Nanobody substitutions against an Aeromonas transcriptional regulator

The target is a transcriptional regulator from Aeromonas, or possibly one domain of it: MTAQPTHINLLNHHAAKRLRQLREQLDLSRPKFADLLGIPPTTLKNYELGYREIGGGLLLLIANHPTLNQYSQWLLTGIATPEVQP

The starting nanobody, numbered sequentially along its chain: QVQLVETGGGLVQPGGSLRLSCTASGFTFRFYAMNWVRQAPGKGLEWLSRISAGLGIIKYADSVKGRFTISRDNAKNTLYLQMNSLQPDDTAVYFCARLFRAGGVIIGEDDSWGQGTQVTVSS

Here is the predicted structure of the unmutated complex.
Amino acid sequence: MTAQPTHINLLNHHAAKRLRQLREQLDLSRPKFADLLGIPPTTLKNYELGYREIGGGLLLLIANHPTLNQYSQWLLTGIATPEVQP
Amino acid sequence: QVQLVETGGGLVQPGGSLRLSCTASGFTFRFYAMNWVRQAPGKGLEWLSRISAGLGIIKYADSVKGRFTISRDNAKNTLYLQMNSLQPDDTAVYFCARLFRAGGVIIGEDDSWGQGTQVTVSS
Repeated sequence: MTAQPTHINLLNHHAAKRLRQLREQLDLSRPKFADLLGIPPTTLKNYELGYREIGGGLLLLIANHPTLNQYSQWLLTGIATPEVQP
Repeated sequence: QVQLVETGGGLVQPGGSLRLSCTASGFTFRFYAMNWVRQAPGKGLEWLSRISAGLGIIKYADSVKGRFTISRDNAKNTLYLQMNSLQPDDTAVYFCARLFRAGGVIIGEDDSWGQGTQVTVSS
């Protein structure tokens, strides 16, 4: 390693970890999660491992997904809006 | 801070039923799969059941399949375990758990646990 991570690289690293976490909490294999997202499994693998920077295309797919849109803010920031109890 | 609080344990006769509840706070409950795990006196942990985040995938250990039913109410941040046809071998402390890994895998790191509730099945 000849260079220090930049801030954007660190943000991408954390988002990649949260992407993997989401898949585990949905009880989906990588192929099944990739199918749900509409992307190739190898592309998903590269996102999760940090070999490919998470780009606007993936973010748009998640934000417009009928069941995944609720995770968009958490994926991007690590912060989820708490659900208010009655 | 993640908190998981189990209630509903007690003494029940063989063949009886109990319903356990687990109230969650300190995290976005609906984003996480939730699990029930038990520990009989002097024994190791036995994973029982898991209900996924968002997709309704439910899994059971063979030892409880057909007798126990896991469910969740995301609006109340509450996980449930309906236990029917209880037998003396079901006597244990029952834990609510947020486990990092799917498949009932317990790793310790990043797993979160309640304090447990005692279930005793005896005449």

All structures and binding outcomes here are predictions from modelled interfaces, not measurements.

1. What does asparagine do in place of the binder's Arg30, a CDR1 residue that hydrogen-bonds to target Gln70 and forms a salt bridge with Glu83? It is predicted to be neutral, so the starting design remains the parent, the best so far. Asn30 hydrogen-bonds to Glu83, suggesting that the positive charge is dispensable.

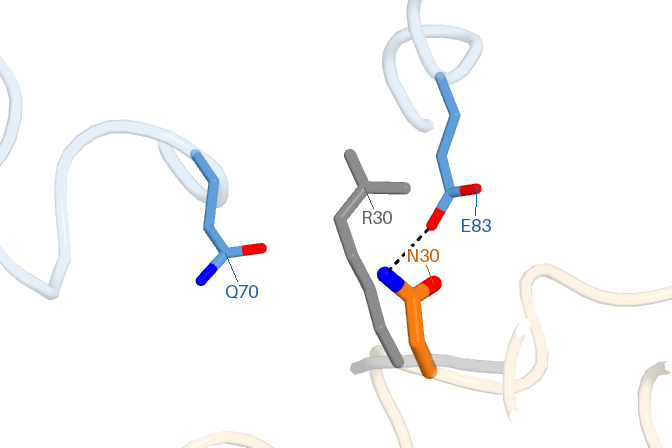
Asparagine (orange) in place of Arg30 (gray), with target Gln70 and Glu83 (blue). Here and below, any dashes link polar atoms that lie close in one sampled model; the description keeps to bonds found in a majority of the models.

2. How does tyrosine fare in place of Phe31, which lies against target Gln70, Tyr71, Trp74 and Ala80? The prediction is about level, and the parent stays. Tyr31 keeps most of that packing and hydrogen-bonds to the backbone of target Gln70 and Thr81. These bonds may only repay the cost of taking a hydroxyl out of water.

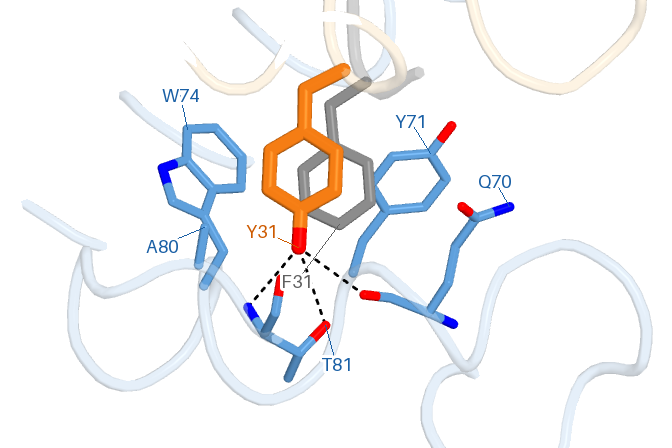
Tyrosine in place of Phe31, with target Gln70, Tyr71, Trp74, Ala80 and Thr81.

3. What about tryptophan in place of Phe31, with histidine in place of both Tyr32 and Arg50? Tyr32 rests on target Gln25, while Arg50 in CDR2 pairs with target Asp27 and hydrogen-bonds to the Glu24 backbone. The variant comes out behind in the prediction and is dropped. Its placement is uncertain, so no particular contact or substitution can be blamed.

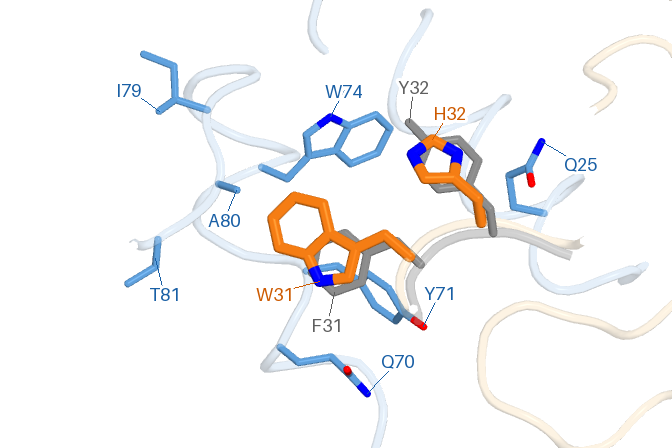
Tryptophan and histidine in place of Phe31 and Tyr32, with target residues including Gln25, Tyr71 and Trp74.

4. What happens with leucine in place of Arg50 and asparagine in place of Arg30, the partners of target Asp27 and Glu83? The modelled interaction gets weaker, and the parent stands. No reliable pose emerges, but Asn30 alone is neutral, which points to Leu50, perhaps because leucine cannot pair with an acid.

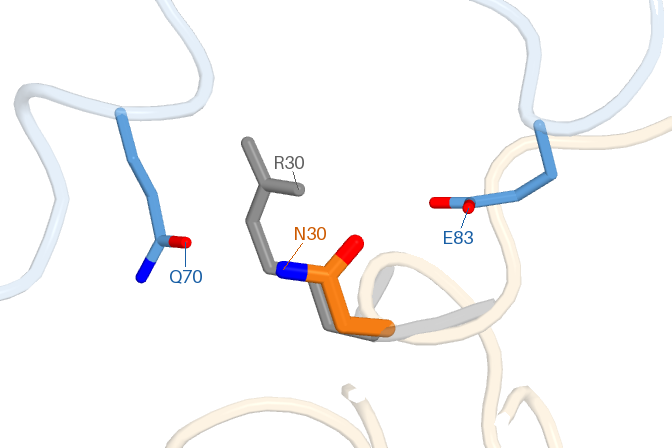
Asparagine in place of Arg30, with target Gln70 and Glu83.

5. How does leucine do in place of Ala53, which sits against target Gln25 and shares a backbone hydrogen bond with it? It is predicted to be deleterious, so alanine stays. The complex cannot be modelled with confidence, though such a close backbone approach may leave little room for a larger side chain.

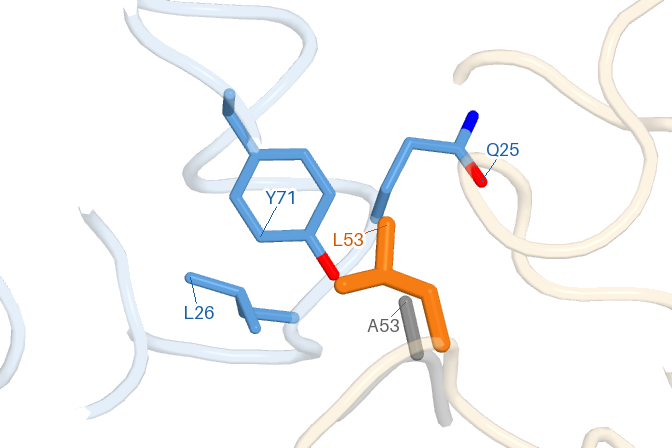
Leucine in place of Ala53, with target Gln25, Leu26 and Tyr71.

6. What follows from asparagine in place of Ala33, which also touches target Gln25 and hydrogen-bonds to it through the binder's backbone? This is predicted to weaken binding and is not kept. With no dependable pose, crowding beside Gln25 is only a plausible explanation.

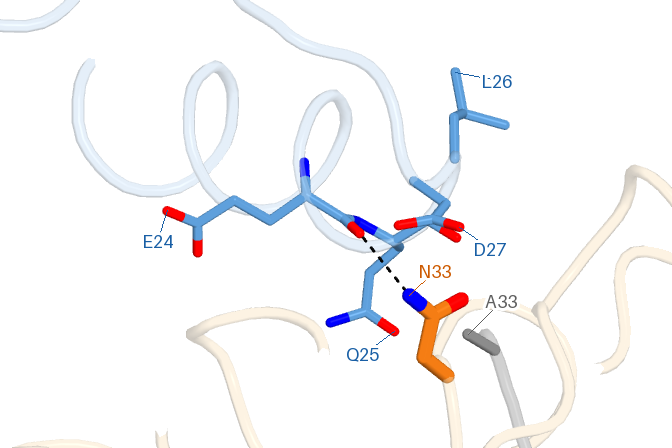
Asparagine in place of Ala33, with target Glu24, Gln25, Leu26 and Asp27.

7. What comes of valine in place of Gly54, arginine in place of Lys59 and glutamine in place of Glu109? Gly54 grazes target Leu26 and Tyr71, and the others make no lasting contact. The trial comes out ahead in the prediction and becomes the parent. Val54 packs against Leu26 and Tyr71, and Arg59 brushes target Asp27. Binder Phe31 gains a backbone hydrogen bond to Tyr71, while binder Arg101 loses its salt bridge to target Glu24. Filling a hydrophobic gap is a likely benefit, but no substitution is tested alone.

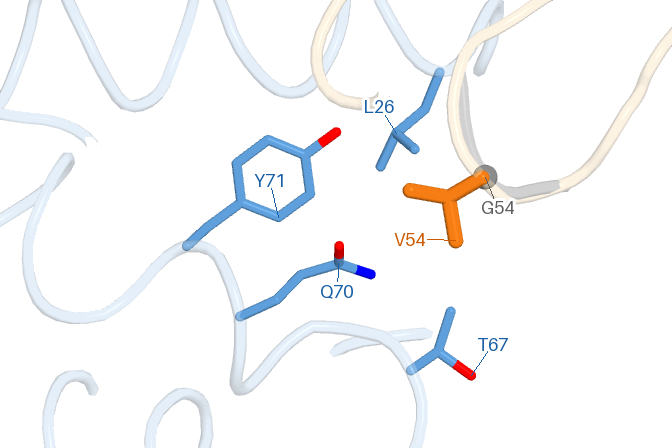
Valine in place of Gly54, with target Leu26, Thr67, Gln70 and Tyr71.

8. What about glutamate in place of Thr28, serine in place of Arg30 and phenylalanine in place of Tyr32? On the target, Thr28 touches Ala80, Arg30 engages Gln70 and Glu83, and Tyr32 meets Gln25. The set is predicted to be neutral and is not carried forward. Glu28 also reaches target Pro82, Phe32 stays on Gln25, and binder Asp110 pairs with target Lys17. Ser30 makes only glancing contacts, again suggesting that the arginine is dispensable.

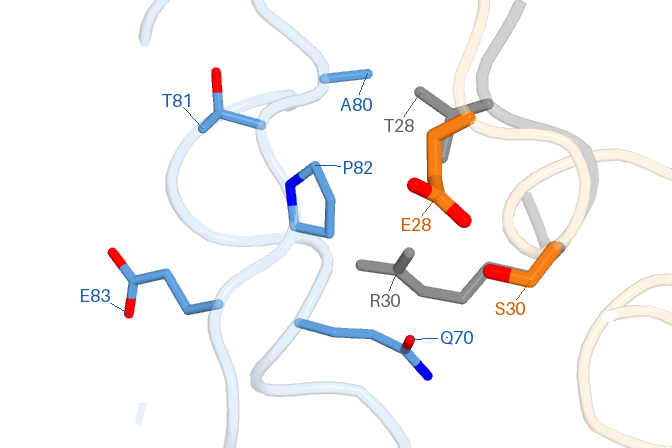
Serine and glutamate in place of Arg30 and Thr28, with target Gln70 and Ala80 through Glu83.

9. How do tyrosine in place of Arg50 and asparagine in place of Ala53 fare, where the old residues engage target Glu24, Gln25 and Asp27? They come out far behind in the prediction and are discarded. The binder finds no trustworthy placement. Lost charge and added bulk may both contribute, as the earlier trials at these positions suggest.

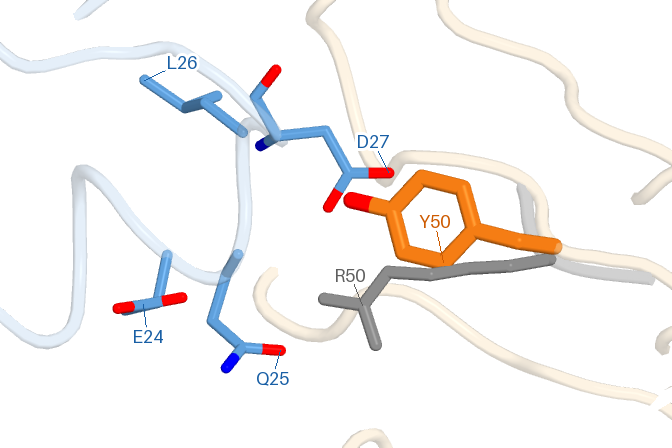
Tyrosine in place of Arg50, overlaid on the parent's pose, with target Glu24 through Asp27.

10. What does asparagine in place of Arg30 do alongside phenylalanine in place of Asp110? Arg30 still engages target Gln70 and Glu83, while Asp110 in CDR3 has no stable contact. The modelled interaction gets stronger, making this the parent. Asn30 hydrogen-bonds to Gln70, and Phe110 stays off the target. Binder Arg59 now forms a salt bridge with target Asp27, and the backbone of binder Leu99 bonds to target Gln25, while binder Tyr32 and Arg50 lose contacts. The loops may settle differently, though neither substitution is isolated on this parent.

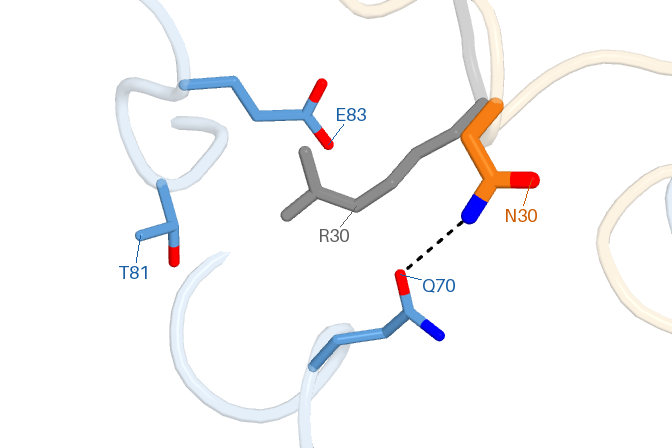
Asparagine in place of Arg30, with target Gln70, Thr81 and Glu83.

11. What happens with tryptophan in place of Tyr32, tyrosine in place of Phe100 and serine in place of Gly108? Both old rings skim target Gln21 and Gln25, Phe100 also grazes Glu24, and Gly108 has no regular partner. The combination is predicted to weaken binding greatly and is dropped. Trp32 rests on Gln25, but Tyr100 makes no lasting contact and binder Ala102 loses its backbone bond to Glu24. Target Asp27 switches from binder Arg59 to Arg50. CDR3 may be displaced, but this trial cannot say by which substitution.

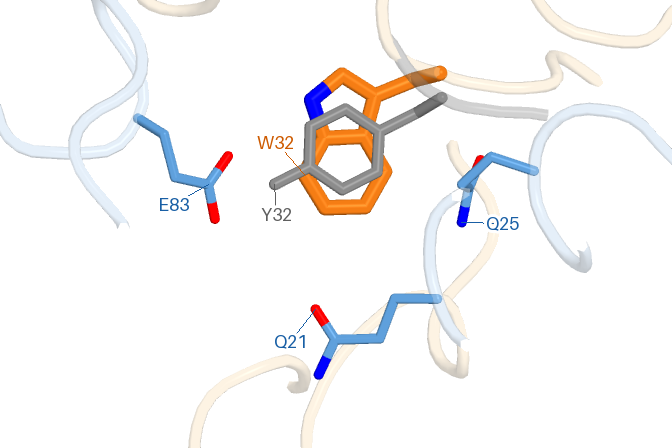
Tryptophan in place of Tyr32, with target Gln21, Gln25 and Glu83.

12. And tryptophan alone in place of Tyr32, beside target Gln21 and Gln25? It is predicted to be deleterious, so tyrosine stays. Trp32 packs against Gln25 and binder Ile57 reaches target Leu28, but binder Val54 loses its packing with target Leu26. The larger ring may shift how CDR2 sits.

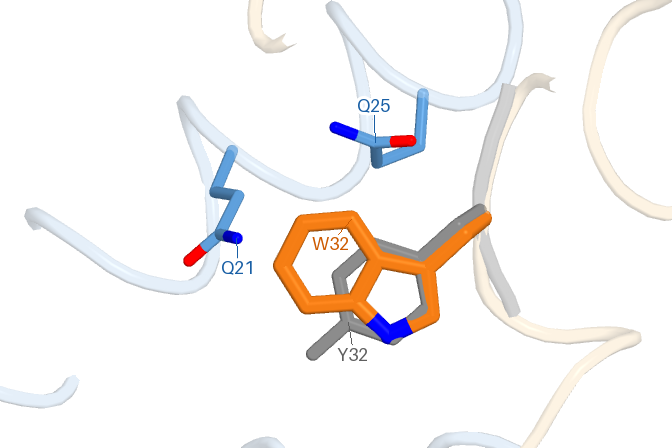
Tryptophan in place of Tyr32, with target Gln21 and Gln25.

13. What of tyrosine in place of Phe31, asparagine in place of Tyr32 and threonine in place of Ala33? Phe31 contacts target Gln70, Tyr71 and Ala80, Tyr32 skims Gln21 and Gln25, and Ala33 bonds to Gln25. The modelled interaction gets much weaker, and the parent stands. The pose is too uncertain to read. Crowding at position 33 would fit the asparagine result there, but the substitutions cannot be separated.

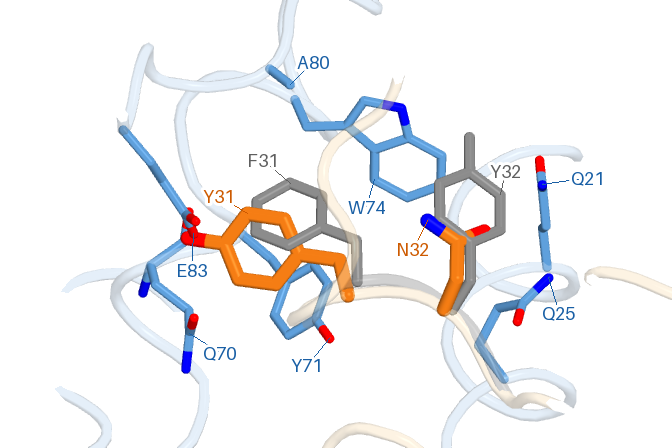
Tyrosine and asparagine in place of Phe31 and Tyr32, overlaid on the parent's pose, with target residues including Gln25, Tyr71 and Trp74.

14. How does valine do in place of Phe29, a CDR1 residue with no consistent target contact? It is predicted to strengthen binding and joins the parent. Val29 makes no such contact either, but binder Tyr32 regains its packing against target Gln25. The effect is probably indirect, through the shape of the loop.

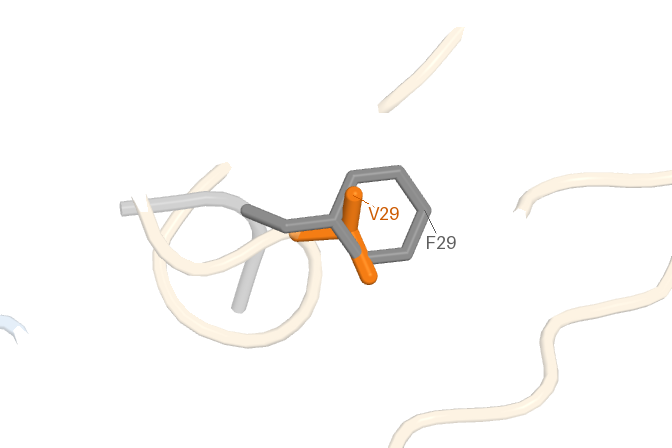
Valine in place of Phe29, with no target residue near enough to draw.

15. What does serine alone do in place of Gly108, which lies off the interface? The prediction is essentially unchanged, and glycine stays. Ser108 also remains clear of the target, which probably explains the indifference.

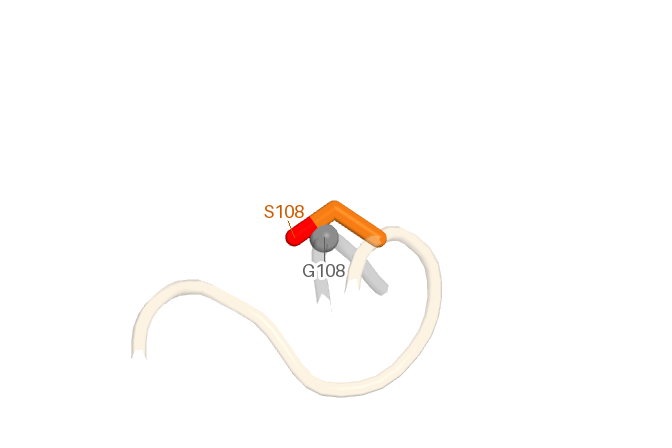
Serine in place of Gly108, with no target residue near enough to draw.

16. How does tyrosine alone fare in place of Phe100, which lightly touches target Gln21 and Gln25? It comes out far behind in the prediction and is not kept. Tyr100 only grazes Gln25, binder Leu99 loses its packing there, and binder Ala102 loses its backbone bond to target Glu24. That bond also disappears in trial 11, suggesting that the added hydroxyl unsettles CDR3 in both.

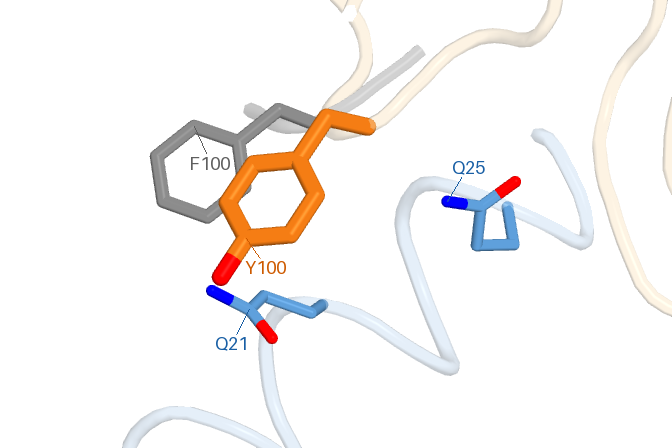
Tyrosine in place of Phe100, with target Gln21 and Gln25.

The best design comes from trial 14 and is far ahead of the start in the prediction. It carries Val29, Asn30, Val54, Arg59, Gln109 and Phe110, and its interface is modelled with confidence: QVQLVETGGGLVQPGGSLRLSCTASGFTVNFYAMNWVRQAPGKGLEWLSRISAVLGIIRYADSVKGRFTISRDNAKNTLYLQMNSLQPDDTAVYFCARLFRAGGVIIGQFDSWGQGTQVTVSS

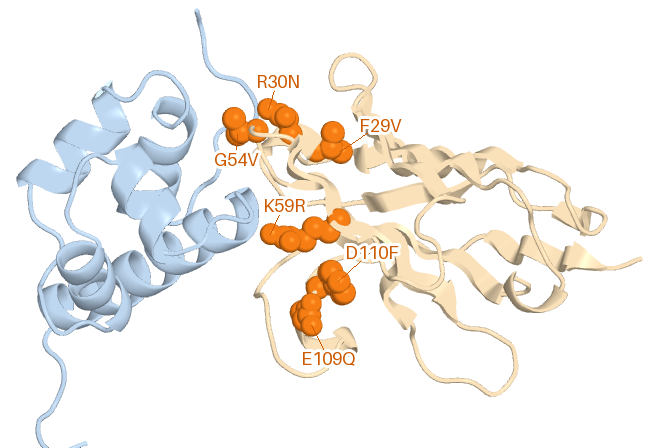
The final complex, with the target pale blue, the binder pale orange and side chains that differ from the start as orange spheres.

What does this target want from a binder? The predictions favor backbone hydrogen bonds to target Gln25 from binder Ala33, Ala53 and Leu99, and to target Glu24 from binder Ala102. Around these they favor hydrophobic packing: an aromatic ring at binder position 31 against target Gln70, Tyr71, Trp74 and Ala80, and aliphatic side chains at 54 and 55 over target Leu26, Leu28 and Tyr71. Target Asp27 appears to suit an arginine partner, first at binder position 50 and finally at 59. Binder position 30 tolerates smaller polar residues, and valine is favored over phenylalanine at 29.

The predictions also favor keeping the binder's alanines at 33 and 53 and its arginine at 50, although Arg50 is only ever replaced in combination. They argue against tryptophan at 32 and especially tyrosine at 100, where even a light contact with the target does not leave the side chain free to change.